# Minibinder mutations against an HTH merR-type domain-containing protein

The target is an HTH merR-type domain-containing protein from Alphaproteobacteria.

Target sequence: MAWETRDLTVAEAANMSGLHRATLDVIIHRARHLDVLFSERRKHRRWFSPKDIAVLRVAYDLERAGRDWATALAQSYEHLSQTPPHDALLIVPVMSVSARSGRVVTGLKDITPTASFITLPIGKIAAEIQARCKQLQEAPSVAVQN

Starting binder sequence: MELPLELDETLETSEVSEIVFRLIEKAHSEGNAVLIQNDPSKPGRTRVTAKGLDGSKIIAEITRKSSDKSKLKITRRN

Structure prediction before any mutation:
Amino acid sequence: MAWETRDLTVAEAANMSGLHRATLDVIIHRARHLDVLFSERRKHRRWFSPKDIAVLRVAYDLERAGRDWATALAQSYEHLSQTPPHDALLIVPVMSVSARSGRVVTGLKDITPTASFITLPIGKIAAEIQARCKQLQEAPSVAVQN
Amino acid sequence: MELPLELDETLETSEVSEIVFRLIEKAHSEGNAVLIQNDPSKPGRTRVTAKGLDGSKIIAEITRKSSDKSKLKITRRN
């Protein structure tokens, strides 16, 4: 499934994200002011892409690590516009108030002691979401051959 | 996670760095975020917190004691 193709239901999105459905429902509600950035409504249903799921999951992880929600959502969206490398780490300063703060690196050796920051394995998270989306796409599309 | 793993020792700073580096890498391998807190007014004090999706957390507190020795305290909570 393509990174931005919105063909996943909310139930599938919960499964792909690794979050409980109730947790994802809260996250979606909290993002509703900008909901076109994180889902698409078609025929009274909400549809998600692998990118949408990764953005919401990473925003949740950033907030749990201490980032305010609005900044967490913006930082997640900014750094997941494309699929990251599998070993990518997102590093965001704790004291930052900018949505564009943070950088993506490919190793802990690139982290230098400075102010306080959060590190998050966005490459691993995105790869796991994409793998689950691939498995879903392959399984439901199998036509009866016999 | 069960009871906290207690570590409260003064070690070579290089050993402390290696232990903390491995702790961060393990947290990342499990898909967990790591919060690294440095106090710019008190250089040599660092707190590293890793939170699991299940609410468990590991806290490593590092205090530099001299040029080659640092105190490392690790606590685990469920």
């Amino acid at each position: 499934m393509a990174w931005e193709t919105r063909d996943l239901t909310v139930a599938e999105a919960a499964n792909m994200s690794g979050l409980h459905r109730a947790t994802l429902d809260v996250i979606i509600h909290r993002a509703r002011h900008l909901d076109v950035l994180f889902s698409e409504r078609r025929k009274h249903r909400r549809w998600f892409s692998p990118k949408d799921i990764a953005v919401l999951r990473v925003a949740y992880d950033l907030e749990r690590a201490g980032r305010d929600w609005a900044t967490a959502l913006a930082q997640s969206y900014e750094h997941l516009s494309q699929t990251p490398p599998h070993d990518a780490l997102l590093i965001v300063p704790v004291m930052s108030v900018s949505a564009r703060s943070g950088r993506v690196v490919t190793g802990l050796k690139d982290i230098t002691p400075t102010a306080s920051f959060i590190t998050l394995p966005i490459g691993k998270i995105a790869a796991e979401i994409q793998a689950r989306c691939k498995q879903l796409q392959e399984a439901p599309s199998v036509a009866v051959q016999n | 996670m069960e009871l906290p793993l207690e570590l409260d020792e003064t070690l070579e700073t290089s050993e402390v760095s290696e232990i903390v580096f491995r702790l961060i890498e393990k947290a990342h391998s499990e898909g967990n975020a790591v919060l690294i807190q440095n106090d710019p007014s008190k250089p040599g004090r660092t707190r590293v917190t890793a939170k699991g999706l299940d609410g468990s957390k590991i806290i490593a507190e590092i205090t530099r004691k001299s040029s080659d020795k640092s105190k490392l305290k690790i606590t685990r909570r469920n």

All structures and outcomes here are computed predictions, and none has been measured in a laboratory.

## V34N/I36L

What happens when two residues in the binder's second strand change together?

Prediction: The variant is predicted to bind worse than the starting design, our first template. Neither has a reliable docked position, so contacts cannot explain the difference or assign it to either mutation.

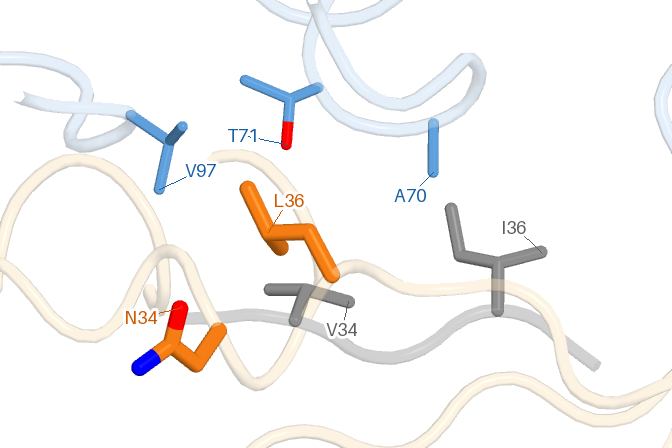
V34N/I36L near target Ala70, Thr71 and Val97, with the old binder overlaid on the new pose, old side chains gray, new ones orange and target residues blue. Dashes in these pictures mark polar contacts in a single prediction; the text counts only contacts that most of the models share.

## E25M

How does methionine compare with glutamate in the binder's first helix?

Prediction: The modelled interaction gets weaker. A negative charge is removed, but the placement remains uncertain and offers no explanation.

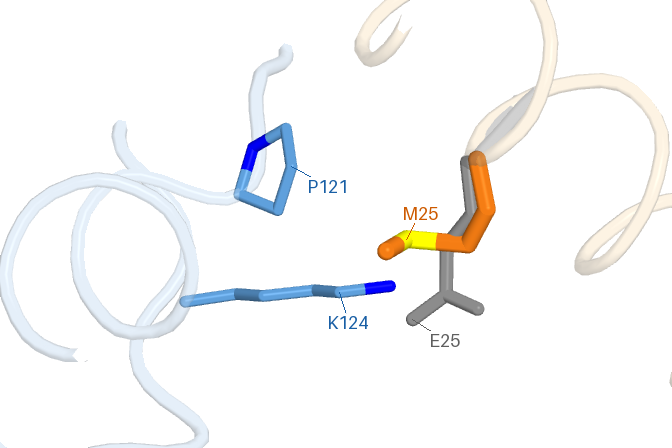
E25M near target Pro121 and Lys124, with the old binder overlaid on the new pose.

## N38P

What does proline do in the binder's second strand?

Prediction: The variant is predicted to bind better and becomes the template. The binder now docks convincingly, with Pro38 against the target loop of Pro113, Thr114, Ala115 and Ser116. Its nonpolar ring probably suits these small residues better than asparagine's polar amide.

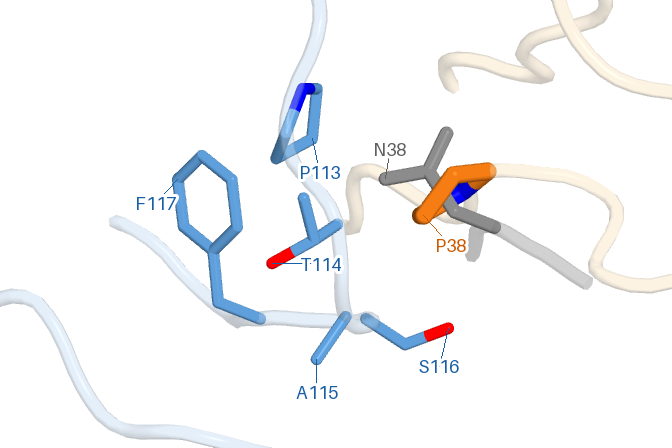
N38P with target residues Pro113 to Phe117.

## I36Y

What if tyrosine replaces isoleucine in that strand?

Prediction: Binding is predicted to be much weaker. The template's Ile36 rests against target Pro113 and Phe117 and forms a backbone hydrogen bond with Phe117. With tyrosine, the binder has no dependable placement, perhaps because the bulky ring pushes the paired strands apart.

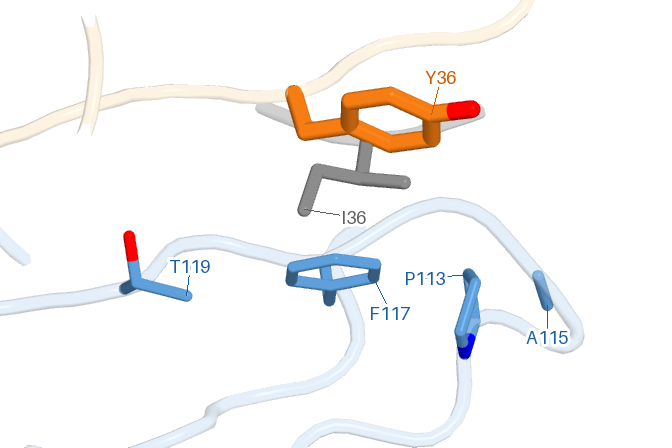
I36Y with target Pro113, Ala115, Phe117 and Thr119.

## I24M/L35Y

How do methionine in the first helix and tyrosine in the second strand fare together?

Prediction: This variant is predicted to bind worse. In the template, Ile24 meets target Leu108, while Leu35 grazes target Val94, Phe117 and Ile118. The docking becomes uncertain, and either the flexible methionine or the larger tyrosine could be responsible.

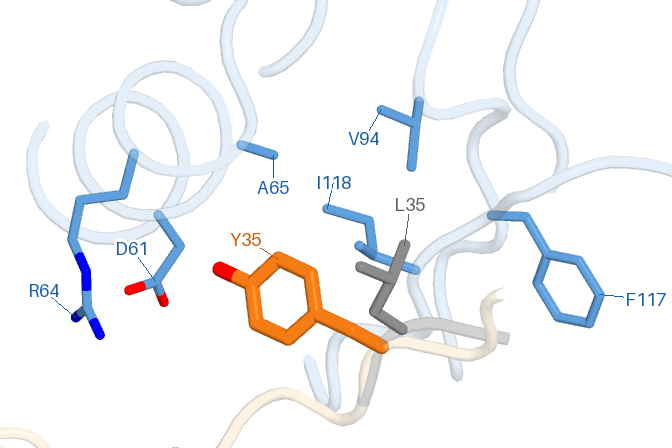
L35Y, from I24M/L35Y, with target Ala65, Val94, Phe117 and Ile118.

## A33P

What does proline do in the loop before the binder's second strand?

Prediction: Predicted binding is essentially unchanged, so the template keeps alanine. Ala33 brushes target Ala65, Ile118, Thr119 and Leu120, whereas Pro33 sits against Arg64, Ala65 and Leu120. The closer contact brings no evident gain.

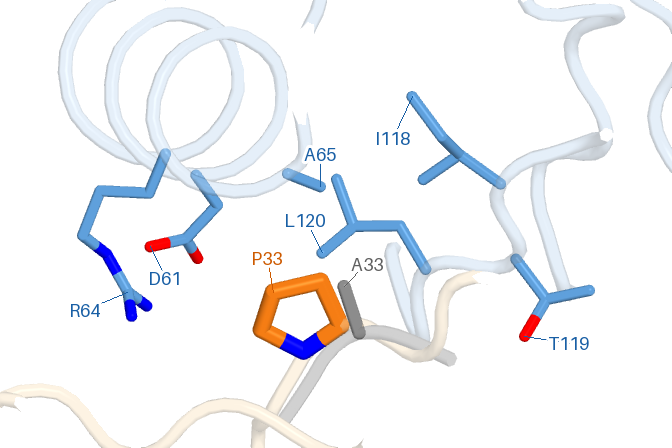
A33P with target Arg64, Ala65 and Ile118 to Leu120.

## L35F/Q37R

What follows from adding a ring and a positive charge to the second strand?

Prediction: The modelled interaction gets weaker. The template's Leu35 lies lightly against a nonpolar target patch, and its Gln37 contacts target Ser116. The variant cannot be placed reliably. Crowding is plausible, but the two mutations' effects cannot be separated here.

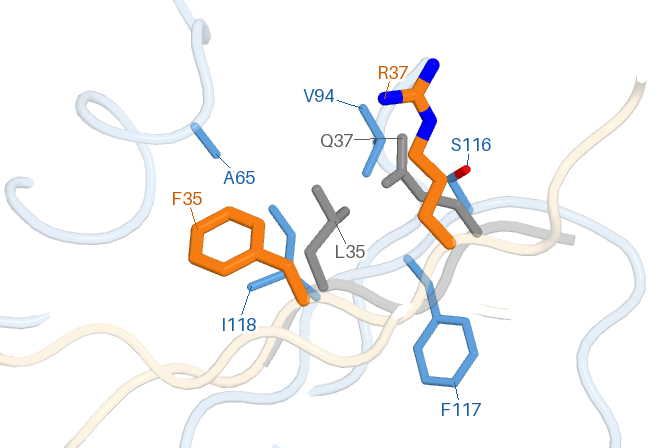
L35F/Q37R with target Val94, Ser116, Phe117 and Ile118.

## N32S

How does a smaller polar residue fare in the loop after the first helix?

Prediction: The variant is predicted to bind more weakly. Binder Asn32 only skims target Thr119 and Pro121, yet serine leaves the docking uncertain. Such faint contacts do not explain the loss.

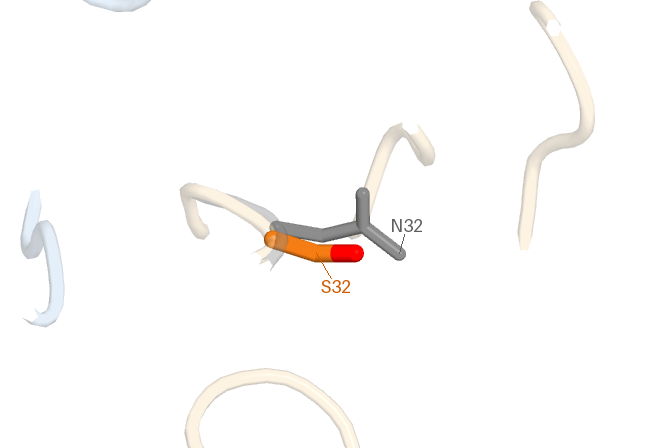
N32S, with no target residue near enough to be drawn.

## K51F

What if phenylalanine replaces lysine in the binder's third strand?

Prediction: The variant is predicted to bind far more tightly and becomes the template. Lys51 holds a positive charge close to target Arg64. Phe51 instead lies against Arg64 and Ala65 on a target helix, and binder Leu53 gains contact with target Arg57. The gain probably combines relief from repulsion with new packing, since an aromatic ring can lie favorably along an arginine.

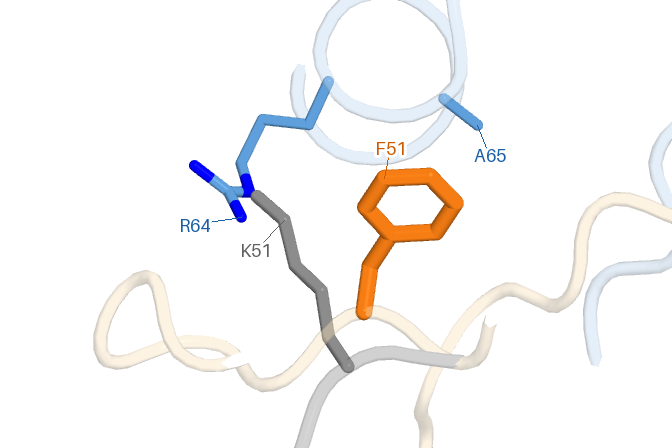
K51F with target Arg64 and Ala65, with the old binder overlaid on the new pose.

## V34F

How does phenylalanine compare with valine in the second strand?

Prediction: The modelled interaction gets much weaker. Binder Val34 forms a backbone hydrogen bond with target Thr119, and with Phe34 no reliable complex emerges. Valine's compact, branched side chain favors strands and may suit this pairing better.

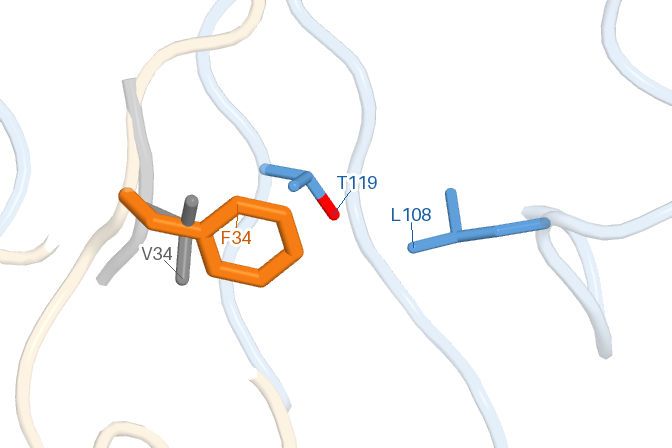
V34F with target Leu108 and Thr119.

## I36L/T46I

What do leucine in the second strand and isoleucine in the third do together?

Prediction: The variant is predicted to bind better, and both mutations enter the template. Leu36 keeps isoleucine's packing and backbone hydrogen bond with target Phe117 and also reaches target Ile111. Ile46 meets target Thr112, where Thr46 has no lasting contact.

Elsewhere, binder Val20 gains contact with Ile111 and binder His28 hydrogen-bonds to the target's Thr119 backbone, while binder Gln37 leaves target Ser116. Better nonpolar coverage of the target loop may explain the gain, but neither mutation can be credited alone.

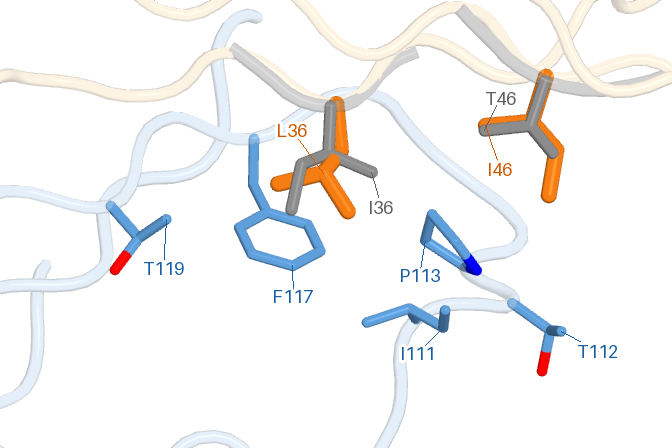
I36L/T46I with target Ile111, Thr112, Pro113, Phe117 and Thr119.

## P38L

What if leucine replaces the second strand's proline?

Prediction: The variant is predicted to bind about as well, and proline stays. Leu38 still covers target Pro113, Thr114 and Ala115, and trades packing on Ser116 for a backbone hydrogen bond to it. Binder Val20 loses target Ile111, and binder His28 loses its packing on target Thr119 and its bond to that backbone. Proline's rigidity therefore seems dispensable.

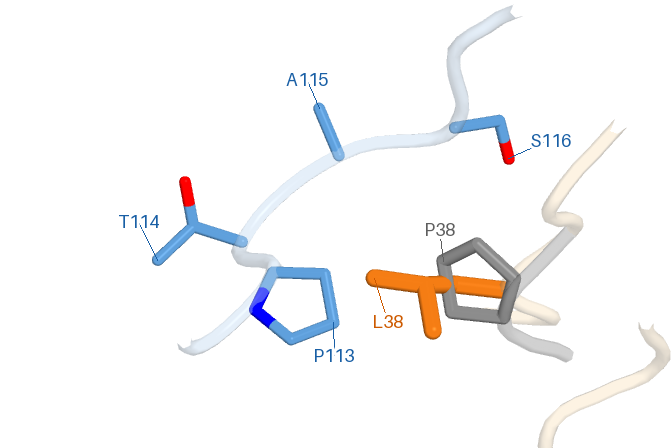
P38L with target Pro113 to Ser116.

## R77V

How does valine compare with arginine in the binder's fifth strand?

Prediction: The modelled interaction stays about level, and the template is unchanged. Neither residue makes steady contact with the target, which likely explains why the charge matters little.

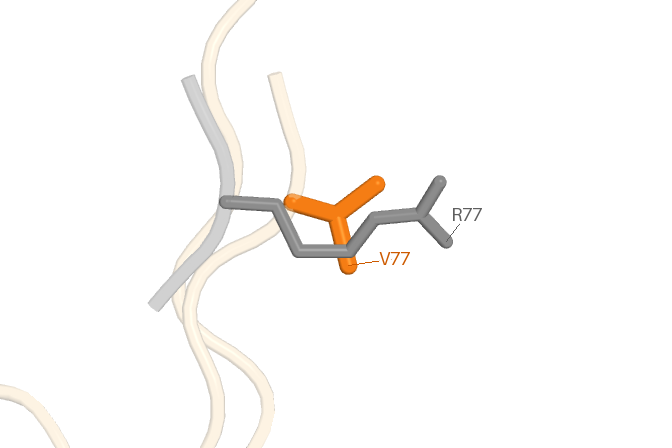
R77V, with no target residue close enough to show.

## P38Q

What does glutamine do in place of binder Pro38?

Prediction: The variant is predicted to bind far worse. Gln38 makes a backbone hydrogen bond to target Ser116 but gives up proline's packing along the loop. Binder Ala33 gains contact with target Leu120, while Val20 and His28 lose the same contacts as in P38L. Since P38L tolerates those losses, the missing nonpolar cover on target Pro113 to Ala115 is the likelier cause.

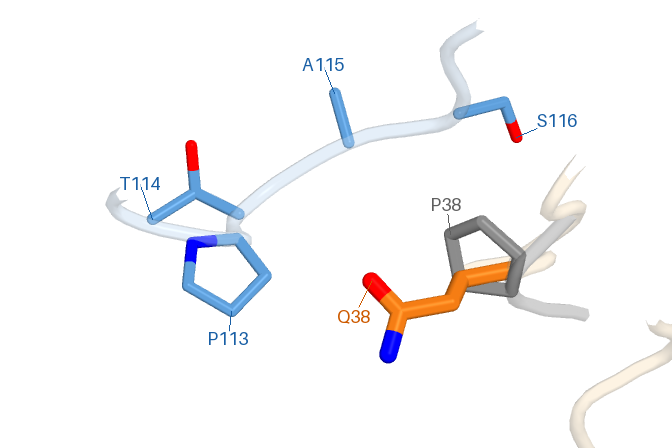
P38Q with target Pro113 to Ser116.

## L35F

How does this second-strand mutation fare alone?

Prediction: Binding is predicted to be much weaker. Binder Leu35 lightly touches target Ala65, Val94, Phe117 and Ile118, and phenylalanine leaves the binder without a credible placement. Together with the earlier aromatic variants at this position, this suggests that light contact need not mean room for a ring.

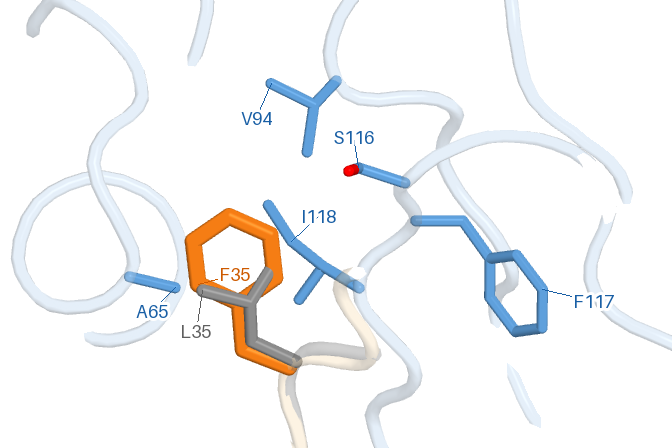
L35F with target Ala65, Val94 and Ser116 to Ile118.

## S17Y

What if tyrosine replaces serine in the first helix?

Prediction: Predicted binding hardly changes, so serine stays. Binder Ser17 just reaches target Ile111, while Tyr17 covers Ile111 and Thr112. Binder Ile24 also gains contact with Ile111, but His28 loses its hydrogen bond to the target's Thr119 backbone. These changes may cancel out.

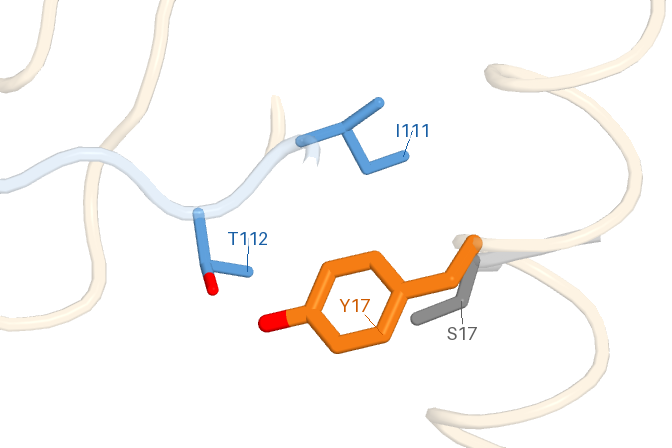
S17Y with target Ile111 and Thr112.

## F21L

How does leucine compare with phenylalanine in the same helix?

Prediction: The variant is predicted to bind about equally well and is not carried forward. Binder Phe21 spans target Leu108, Lys109, Asp110 and Ile111, whereas Leu21 retains only Ile111. The ring's wider reach apparently adds little.

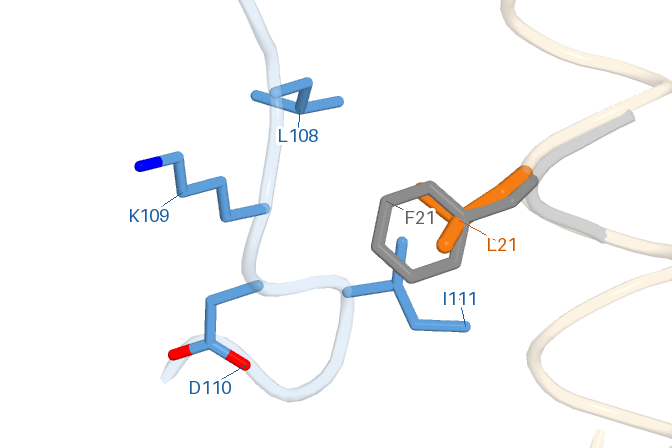
F21L with target Leu108 to Ile111.

## G31H

What does histidine do in place of glycine in the loop after the first helix?

Prediction: The modelled interaction is about as strong as before, and glycine stays. Binder His31 preserves glycine's backbone hydrogen bond to target Arg57 and adds contact with target Lys124, Ile125 and Glu128. The contacts do not show why this brings no benefit.

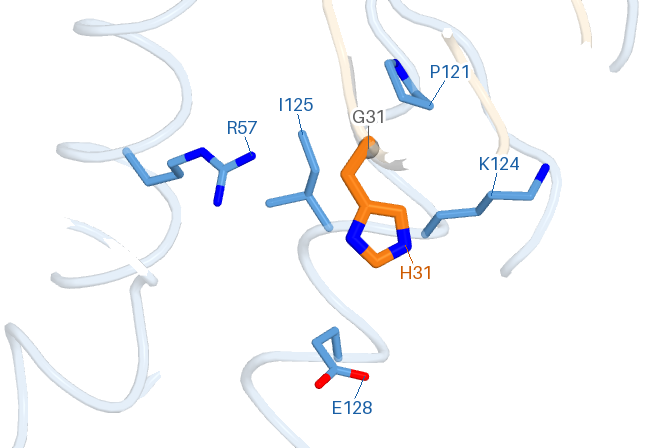
G31H with target Arg57, Lys124, Ile125 and Glu128.

## The resulting design

The best design carries I36L/N38P/T46I/K51F. It is predicted to bind far better than the starting design, and its interface is modelled with confidence.

Final binder sequence: MELPLELDETLETSEVSEIVFRLIEKAHSEGNAVLLQPDPSKPGRIRVTAFGLDGSKIIAEITRKSSDKSKLKITRRN

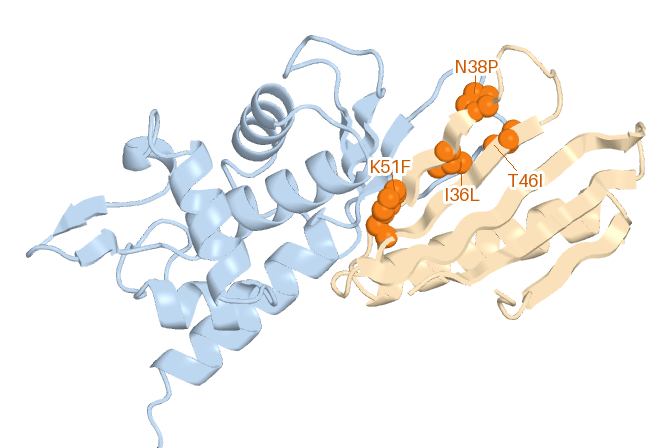
The whole final complex, with the target pale blue, the binder pale orange and side chains that differ from the start as orange spheres.

## What this target wants from a binder

The predictions favor a binder strand paired with the target's, through backbone hydrogen bonds from binder Val34 to target Thr119 and from binder Leu36 to target Phe117. Positions 34 to 36 do best with branched aliphatic side chains, and every variant with an aromatic ring there is predicted to bind worse.

They also favor nonpolar cover along the target loop from Leu108 to Ser116. Proline or leucine suits binder position 38, where the polar amides asparagine and glutamine are best avoided. Binder Val20, Phe21, Ile24, Leu36 and Ile46 cover more of this loop, with leucine also accepted at position 21.

Facing the target's Arg57 and Arg64, the predictions favor phenylalanine over a positively charged lysine at binder position 51, with Leu53 packing nearby and backbone hydrogen bonds from Gly31 and Gly52. Binder His28 and Ser29 add hydrogen bonds to target Thr119 and Lys124, respectively. Binder Asn32 is worth keeping despite its faint contacts, while larger side chains at positions 17, 31 and 33 add contact without improving predicted binding.